# Side chains at the interface of a minibinder and a STAS/SEC14 protein

Let's begin with the surface our binder covers: an exposed strand near the start of the target chain and, beside it, a helix with hydrophobic residues in its middle, an aspartate near one end and arginines toward the other. It belongs to a STAS/SEC14 domain-containing protein from Ramlibacter.

Here is the target: MQFTVGVHHGPDFLLVVCTGPADIADQYAVVDLIARLAEMRGYRRALLDLTGAEPDLAFSDHLQVGGYIAEKLAGLDRVASVVQGKFRSGTSEKAAQKQGLRLRTFTELDEAQEWLAQP

And here is our starting minibinder, 73 residues long: MTIYRKVKGSYGPNRVLLNLGDALHFIALFIEDMDLDSKDFEIIKDKDEFITILTLENGEVFTHIFEREPVDN

Folding the sequences together gives this model.
């Protein structure tokens, strides 16, 4: 089983595509990547395409990941994630939002892109 | 401890990776050290290997493969 992270530089946001199973350490590494690239290239917004990802997390891990996202991505204006409907969970989103990060979860890539393009 | 050692690719002699974070660091160093005009990159992880693939703006592709070693010592 493979986990794949693809990174694409857009004009307005950073696109990160994940596929396959990811444990909590993998997810922390992806968050660290986003933070580093945003700082290096001046991205204020990021799109996480997780439609191919299979998160392997317990409930308590979802809270930890959400908190980590809020901490590491505090400098971004907007972060959108796109997940399969069966993996849609508000736990990580609520944890990051509680710390002030504008994080939204979508099940359609076009909707996420439209939200990220808003002024 | 699991170690992944470079078996293919032109950048960095005898480099090892322990985890995904190391692979991300490796590709960032590659871009910076070689002053590359990167467009996209990809990292593929499984139990036996890490593969990093960097695509430049001109379409040139660099692949590095790190294979799992037995760590009995």
């Amino acid at each position: 089983m493979q986990f794949t992270v693809g990174v694409h530089h857009g004009p307005d946001f950073l696109l990160v595509v994940c596929t396959g199973p990811a444990d909590i350490a993998d997810q922390y590494a992806v968050v660290d990547l986003i933070a580093r690239l945003a700082e290096m290239r001046g991205y204020r917004r990021a799109l996480l395409d997780l439609t191919g990802a299979e998160p392997d997390l317990a409930f308590s891990d979802h809270l930890q990941v959400g908190g980590y996202i809020a901490e590491k991505l505090a400098g971004l204006d907007r972060v959108a994630s796109v997940v399969q409907g069966k993996f849609r969970s508000g736990t990580s989103e609520k944890a990051a939002q509680k710390q002030g990060l504008r994080l939204r979860t979508f099940t359609e890539l076009d909707e996420a892109q439209e939200w990220l393009a808003q002024p | 401890m699991t170690i992944y050692r470079k078996v293919k690719g032109s950048y960095g002699p005898n480099r090892v990776l322990l985890n995904l974070g190391d692979a991300l660091h490796f590709i960032a160093l590659f871009i910076e050290d070689m002053d590359l005009d990167s467009k996209d990159f990809e990292i593929i992880k499984d139990k036996d290997e890490f593969i990093t693939i960097l695509t430049l703006e001109n379409g040139e592709v660099f692949t590095h493969i790190f294979e799992r070693e037995p760590v009995d010592n």

The binder pairs its third strand with the target strand through backbone hydrogen bonds, and lays its first helix against the target helix. Every structure and every effect on binding here is a model's computed judgment, with nothing measured. Each mutant is made from the running best and compared with it.

## L24V

We start in the binder's first helix, where L24 rests against target A29 and L33. For the binder carrying L24V, the predicted association is favored over that of the starting design. Valine touches the same two residues, so the contacts don't explain the gain, though a shorter side chain may let the helices fit more comfortably. We carry V24 forward.

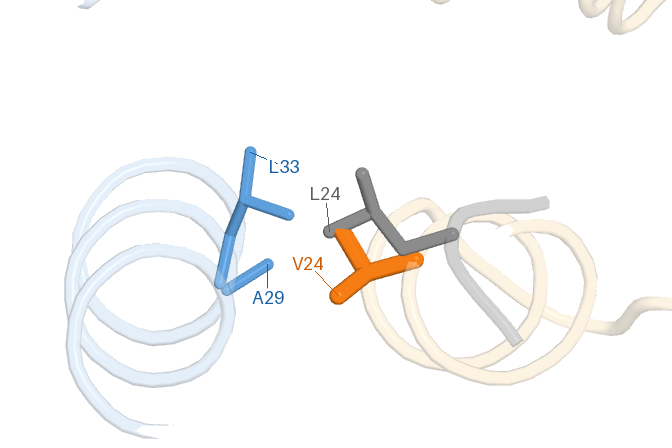
L24V beside target A29 and L33, with the old side chain gray, the new one orange and target residues blue. Dashes in these pictures mark polar contacts in a single prediction; the text goes by what most predictions agree on, which may be fewer bonds.

## H25D and F41I

Binder H25, in the helix, hydrogen-bonds to target R36, while F41, in the pairing strand, lies against target V7, L33 and L37. The H25D, F41I variant is predicted to bind more avidly than the running best.

D25 forms a salt bridge with target R36. I41 keeps the backbone bond to target V7 but confines its packing to L37. Elsewhere, binder E32, D37 and I43 gain contacts with target M40, R41 and V5, respectively. Both charge pairing and reduced bulk could help, and we can't divide the credit. We keep both changes.

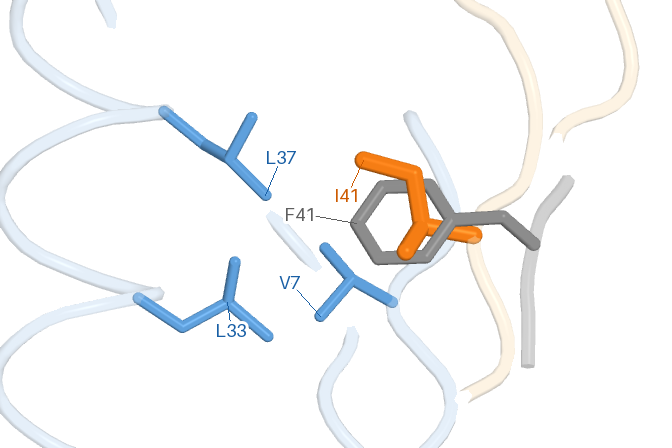
F41I with target V7, L33 and L37.

## I41Y, K45E and E57F

On the binder strand, I41 touches target L37 and K45 makes a salt bridge with target D26. Loop residue E57 has no lasting partner. From what the model says, I41Y, K45E and E57F together likely diminish binding greatly.

Y41 leans on target V7 instead of L37, and E45 puts a negative charge beside target D26. Repulsion and an ill-fitting ring are both plausible causes, but neither is isolated.

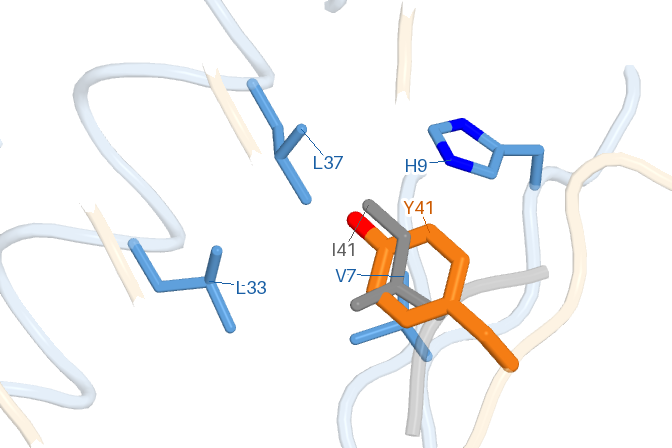
I41Y with target V7, H9, L33 and L37.

## L20K

Back in the binder helix, L20 nestles against target F3, D26 and A29. With L20K, the modelled association is strongly disfavored relative to the running best. Lysine only grazes target A25, and even the distant backbone pairing of binder K39 with target H9 disappears. This suggests that leucine is a hydrophobic anchor that helps seat the whole binder.

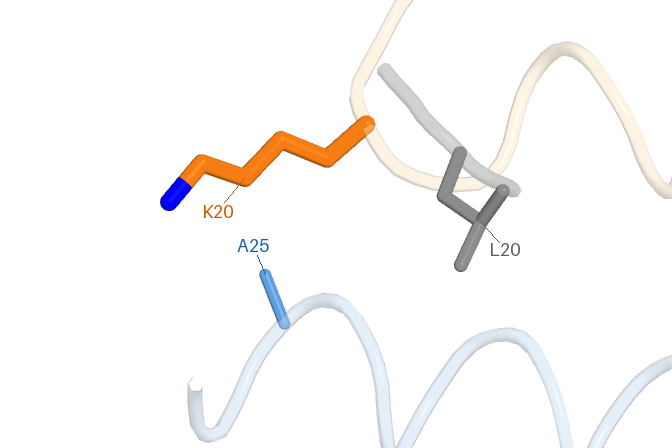
L20K near target A25, with the old binder laid onto the new pose.

## E57L

What about binder E57, out in its loop with no steady hold on the target? The E57L variant is expected to bind about as well as the running best. Leucine finds no partner either, which probably explains the tie. Binder D37's bridge to target R41 and I43's packing against target V5 drop away without evident cost. We stay with E57.

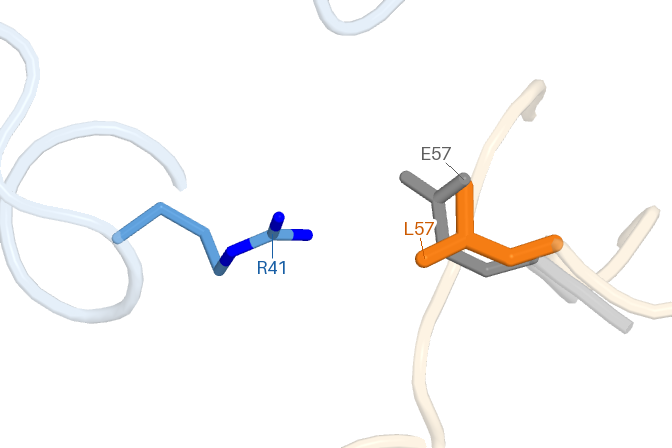
E57L with target R41.

## I43S

Binder I43 sits mid-strand and meets target V5 with both backbone and side chain. The model says I43S likely weakens binding severely. It can't place this mutant with confidence, so we have no new contacts to read. Serine is small, polar and less inclined to form a strand, so it may undermine both packing and pairing.

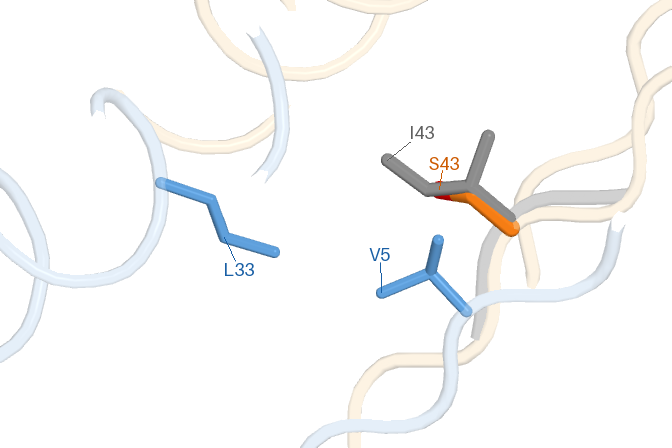
I43S with target V5 and L33.

## V24K

Binder V24 now lies against A29, D32 and L33 of the target helix. For the binder carrying V24K, the computed association is far less favorable than for the running best. Lysine still touches target D32 and L33, but loses A29 and makes no salt bridge. With valine ahead of both leucine and lysine, we can infer that this spot suits a compact hydrophobic residue.

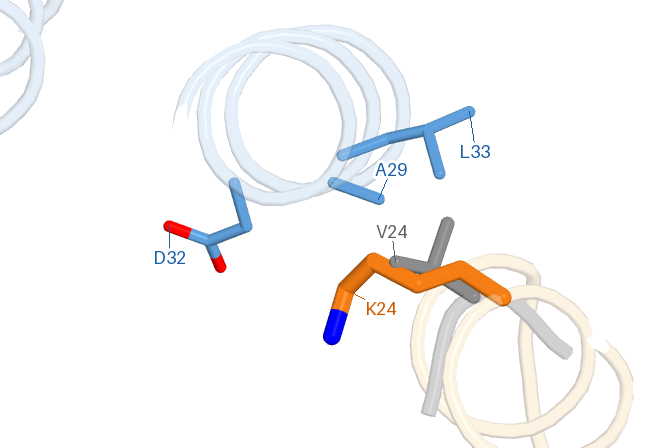
V24K with target A29, D32 and L33.

## D37A

In the loop before the pairing strand, binder D37 forms a salt bridge with target R41. The D37A variant is predicted to bind about as avidly as the running best. Alanine merely brushes the arginine, so the bridge seems dispensable, perhaps because water competes for those charges. D37 stays.

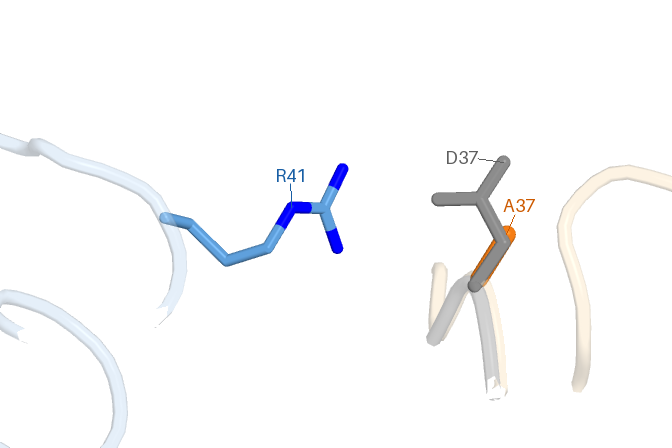
D37A with target R41.

## L29D, E42V and K45Y

Binder L29, in the helix, hardly reaches target R36. On the strand, E42 touches target T4, and K45 pairs with target D26. According to the model, L29D, E42V and K45Y together likely enhance binding.

D29 now bridges to target R36, as binder D25 lets go of it. V42 only skims target T4, V5 and G6. Y45 gives up the salt bridge but keeps the backbone bond to target F3 and lays its ring against F3 and D26. Either the ring or the new acid could explain the gain, and valine may steady the strand. All three enter the running best.

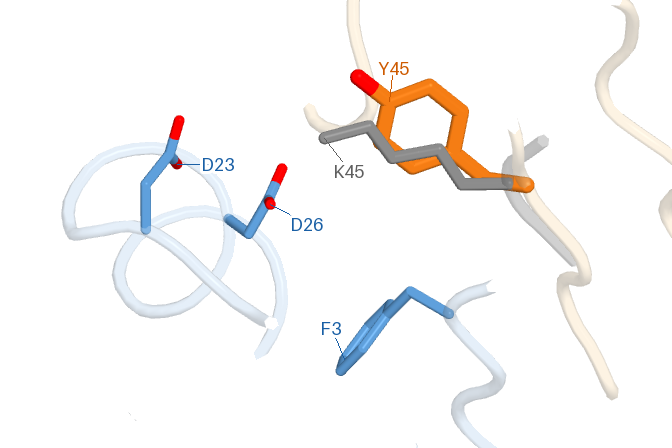
K45Y with target F3, D23 and D26.

## S38N, K39Q and D40Y

Now look at where the binder's loop becomes strand. S38 hydrogen-bonds to target H9 and R41, K39 pairs with the backbone of target H9, and D40 hydrogen-bonds to target H8. With S38N, K39Q and D40Y, the predicted association is disfavored relative to the running best.

N38 has no stable contact, Q39 sits only loosely by the target strand, and Y40 touches target H8 without the hydrogen bond. Losing this polar network is the likely cost, though we can't blame any one change.

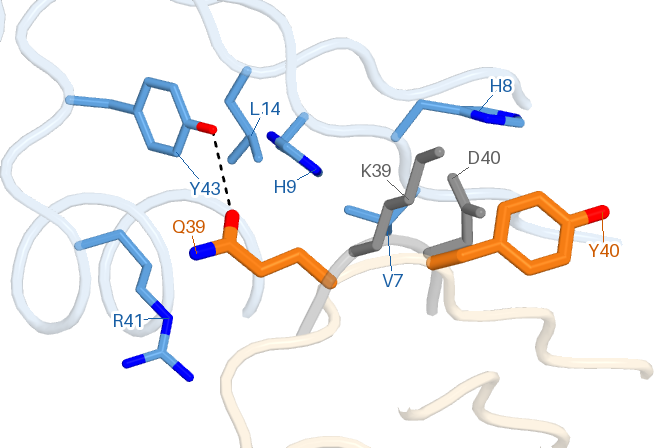
K39Q and D40Y with target V7, H8, H9 and R41.

## D40K, I41L and I43F

Along the binder strand, D40, I41 and I43 meet target H8, L37 and V5, respectively. The D40K, I41L, I43F variant is expected to bind much less avidly than the running best.

K40 loses the hydrogen bond, and L41 loses target L37. F43 keeps target V5 and reaches L33 too, while binder L20 and V24 shed some contacts with the target helix. Perhaps the ring wedges the helices apart, although the other changes may contribute.

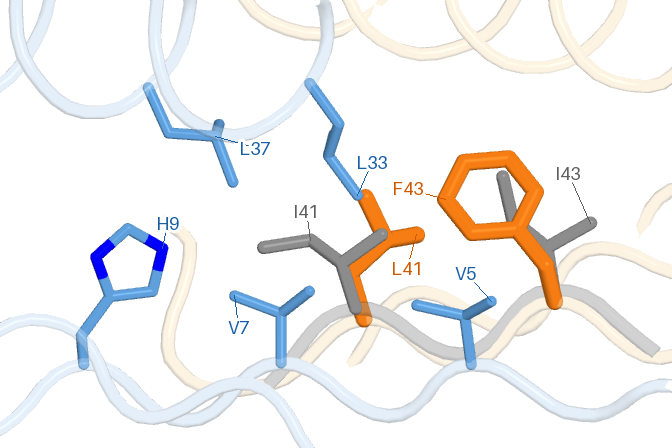
I43F and I41L with target V5, V7, H9, L33 and L37.

## S38R and I41L

Here we change binder S38, bonded to target H9 and R41, along with I41, the partner of target L37. From what the model says, S38R with I41L likely diminishes binding.

R38 makes only glancing contacts, and L41 shifts its packing to target V7. Several salt bridges also rearrange. An arginine may be unwelcome beside target R41, or leucine may fit less well than isoleucine.

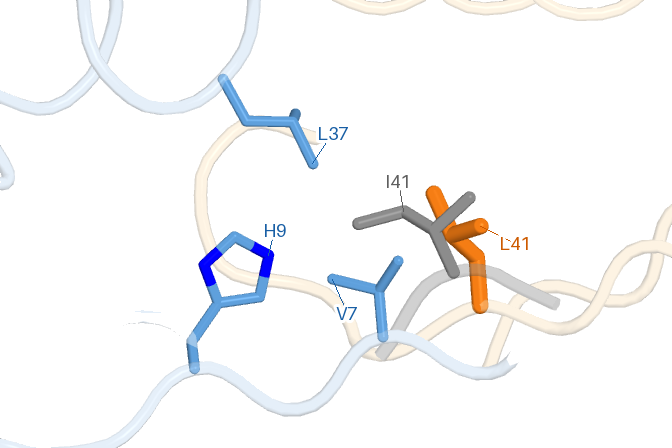
I41L with target V7, H9 and L37.

## I41V and I43F

Binder I41 and I43 rest on target L37 and V5, and this time the first shrinks while the second grows. For the binder carrying I41V and I43F, the modelled association is heavily disfavored relative to the running best.

V41 preserves isoleucine's contacts. F43 again reaches target L33, and binder V24 loses target D32. Both mutants with F43 fare badly, which points to crowding, although we never see that change alone.

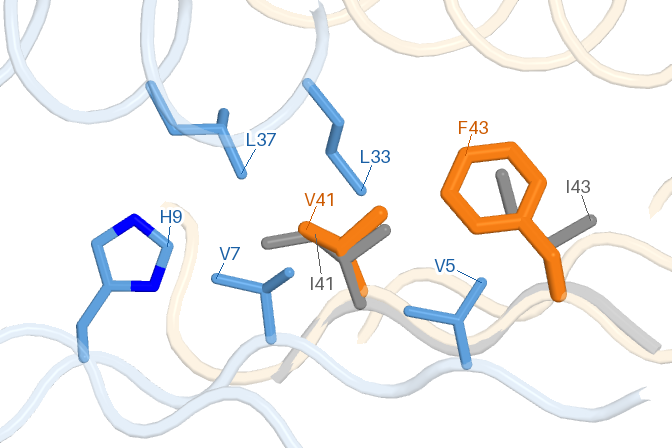
I41V and I43F with target V5, V7, H9, L33 and L37.

## S38K and D40A

Binder S38 and D40 supply hydrogen bonds to target H9, R41 and H8. The S38K, D40A variant is predicted to bind far more weakly than the running best. No reliable arrangement of the complex emerges, so contacts can't tell us why. Plausibly, losing both short polar side chains loosens this end of the strand.

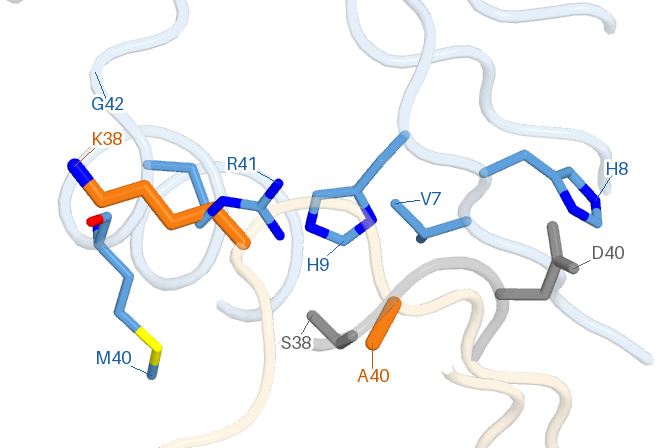
S38K and D40A near target H8, H9 and R41, with the variant laid onto the earlier design's pose.

## L20N, S38K and E57W

In the binder helix, L20 covers target F3, D26 and A29. In the loops, S38 bonds to target H9 and R41, and E57 now just brushes that arginine. The model suggests that L20N, S38K and E57W together sharply reduce binding.

The binder's placement is uncertain here too. Earlier mutants make us suspect both the polar residue at position 20 and the lysine at 38, but we can't separate their effects from the tryptophan's.

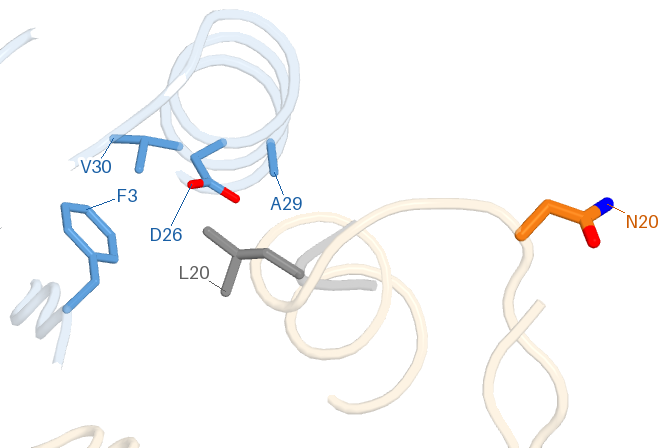
L20N near target F3, D26, A29 and V30, with the variant laid onto the earlier design's pose.

## D29G, E32D and K39R

On the binder helix, D29 and E32 both bridge to target R36, and E32 also lies against target M40. On the strand, K39 pairs with target H9. With D29G, E32D and K39R, the computed association is less favorable than for the running best.

Both bridges go, though binder D25 regains target R36. The shorter binder D32 scarcely reaches target M40, and R39 loses the backbone pairing. Any of these losses could matter, and glycine may also destabilize the helix.

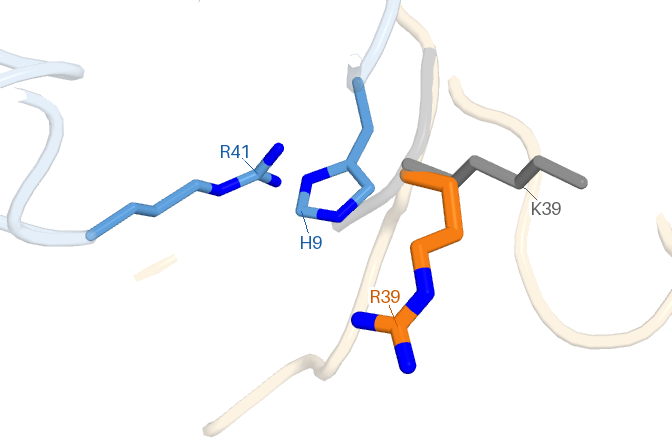
K39R with target H9 and R41.

## I31L, I41Y and V42T

Binder I31, in the helix, touches target M40. On the strand, I41 meets target L37, and V42 skims target T4, V5 and G6. The I31L, I41Y, V42T variant is expected to bind far less avidly than the running best.

L31 loses its contact, T42 remains peripheral, and Y41 again trades target L37 for V7. Binder V24 also loses target A29 and D32. Tyrosine at 41 features in two large setbacks, so excess bulk is a reasonable suspect, though other changes accompany it both times.

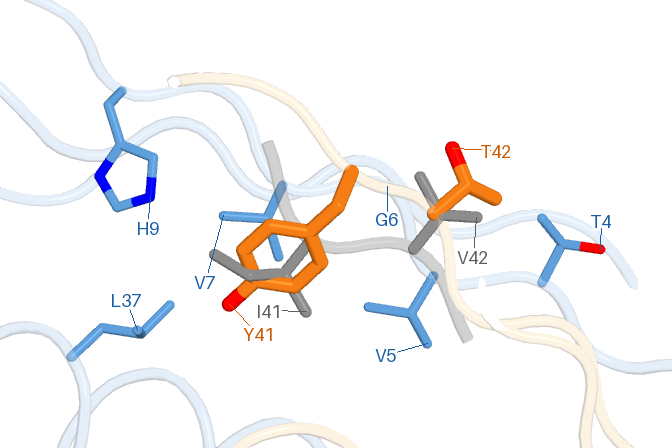
I41Y and V42T with target T4, V5, G6, V7, H9 and L37.

## What this target wants from a binder

Our best design overall carries L24V, H25D, L29D, F41I, E42V and K45Y. It ranks far above the start in predicted binding, and the model is confident about its interface.

Here is its sequence: MTIYRKVKGSYGPNRVLLNLGDAVDFIADFIEDMDLDSKDIVIIYDKDEFITILTLENGEVFTHIFEREPVDN

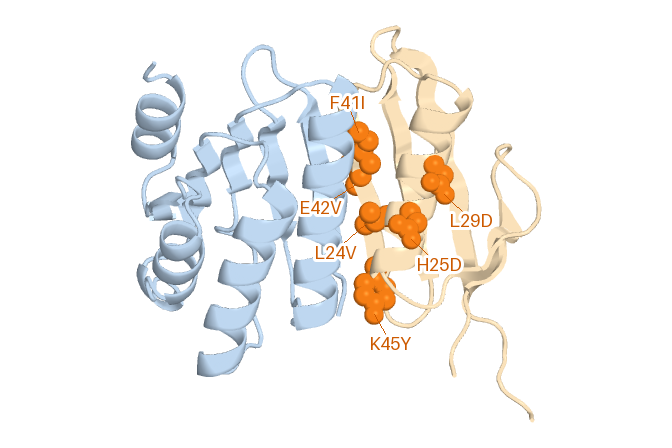
The whole final complex, with the target pale blue, the binder pale orange and side chains that differ from the start as orange spheres.

The predictions favor a binder strand whose positions 39, 41, 43 and 45 pair with the backbone of target H9, V7, V5 and F3. Beside that pairing, they favor hydrophobic side chains of moderate size: leucine at 20 against target F3 and A29, valine at 24 against target A29 and L33, and isoleucine at 43 against target V5. Single changes support each of these three.

With less certainty, because the changes come in groups, they favor isoleucine at 41 against target L37, tyrosine at 45 over target F3 and D26, acids on the binder helix facing target R36, and short hydrogen-bonding residues at 38 and 40 by the target's histidines. Binder positions 37 and 57 look more forgiving.

As for what to avoid, the predictions argue against lysine at binder positions 20 and 24 and serine at 43. More tentatively, they disfavor aromatic rings at 41 and 43, long positive side chains at 38, and an acid at 45 next to target D26.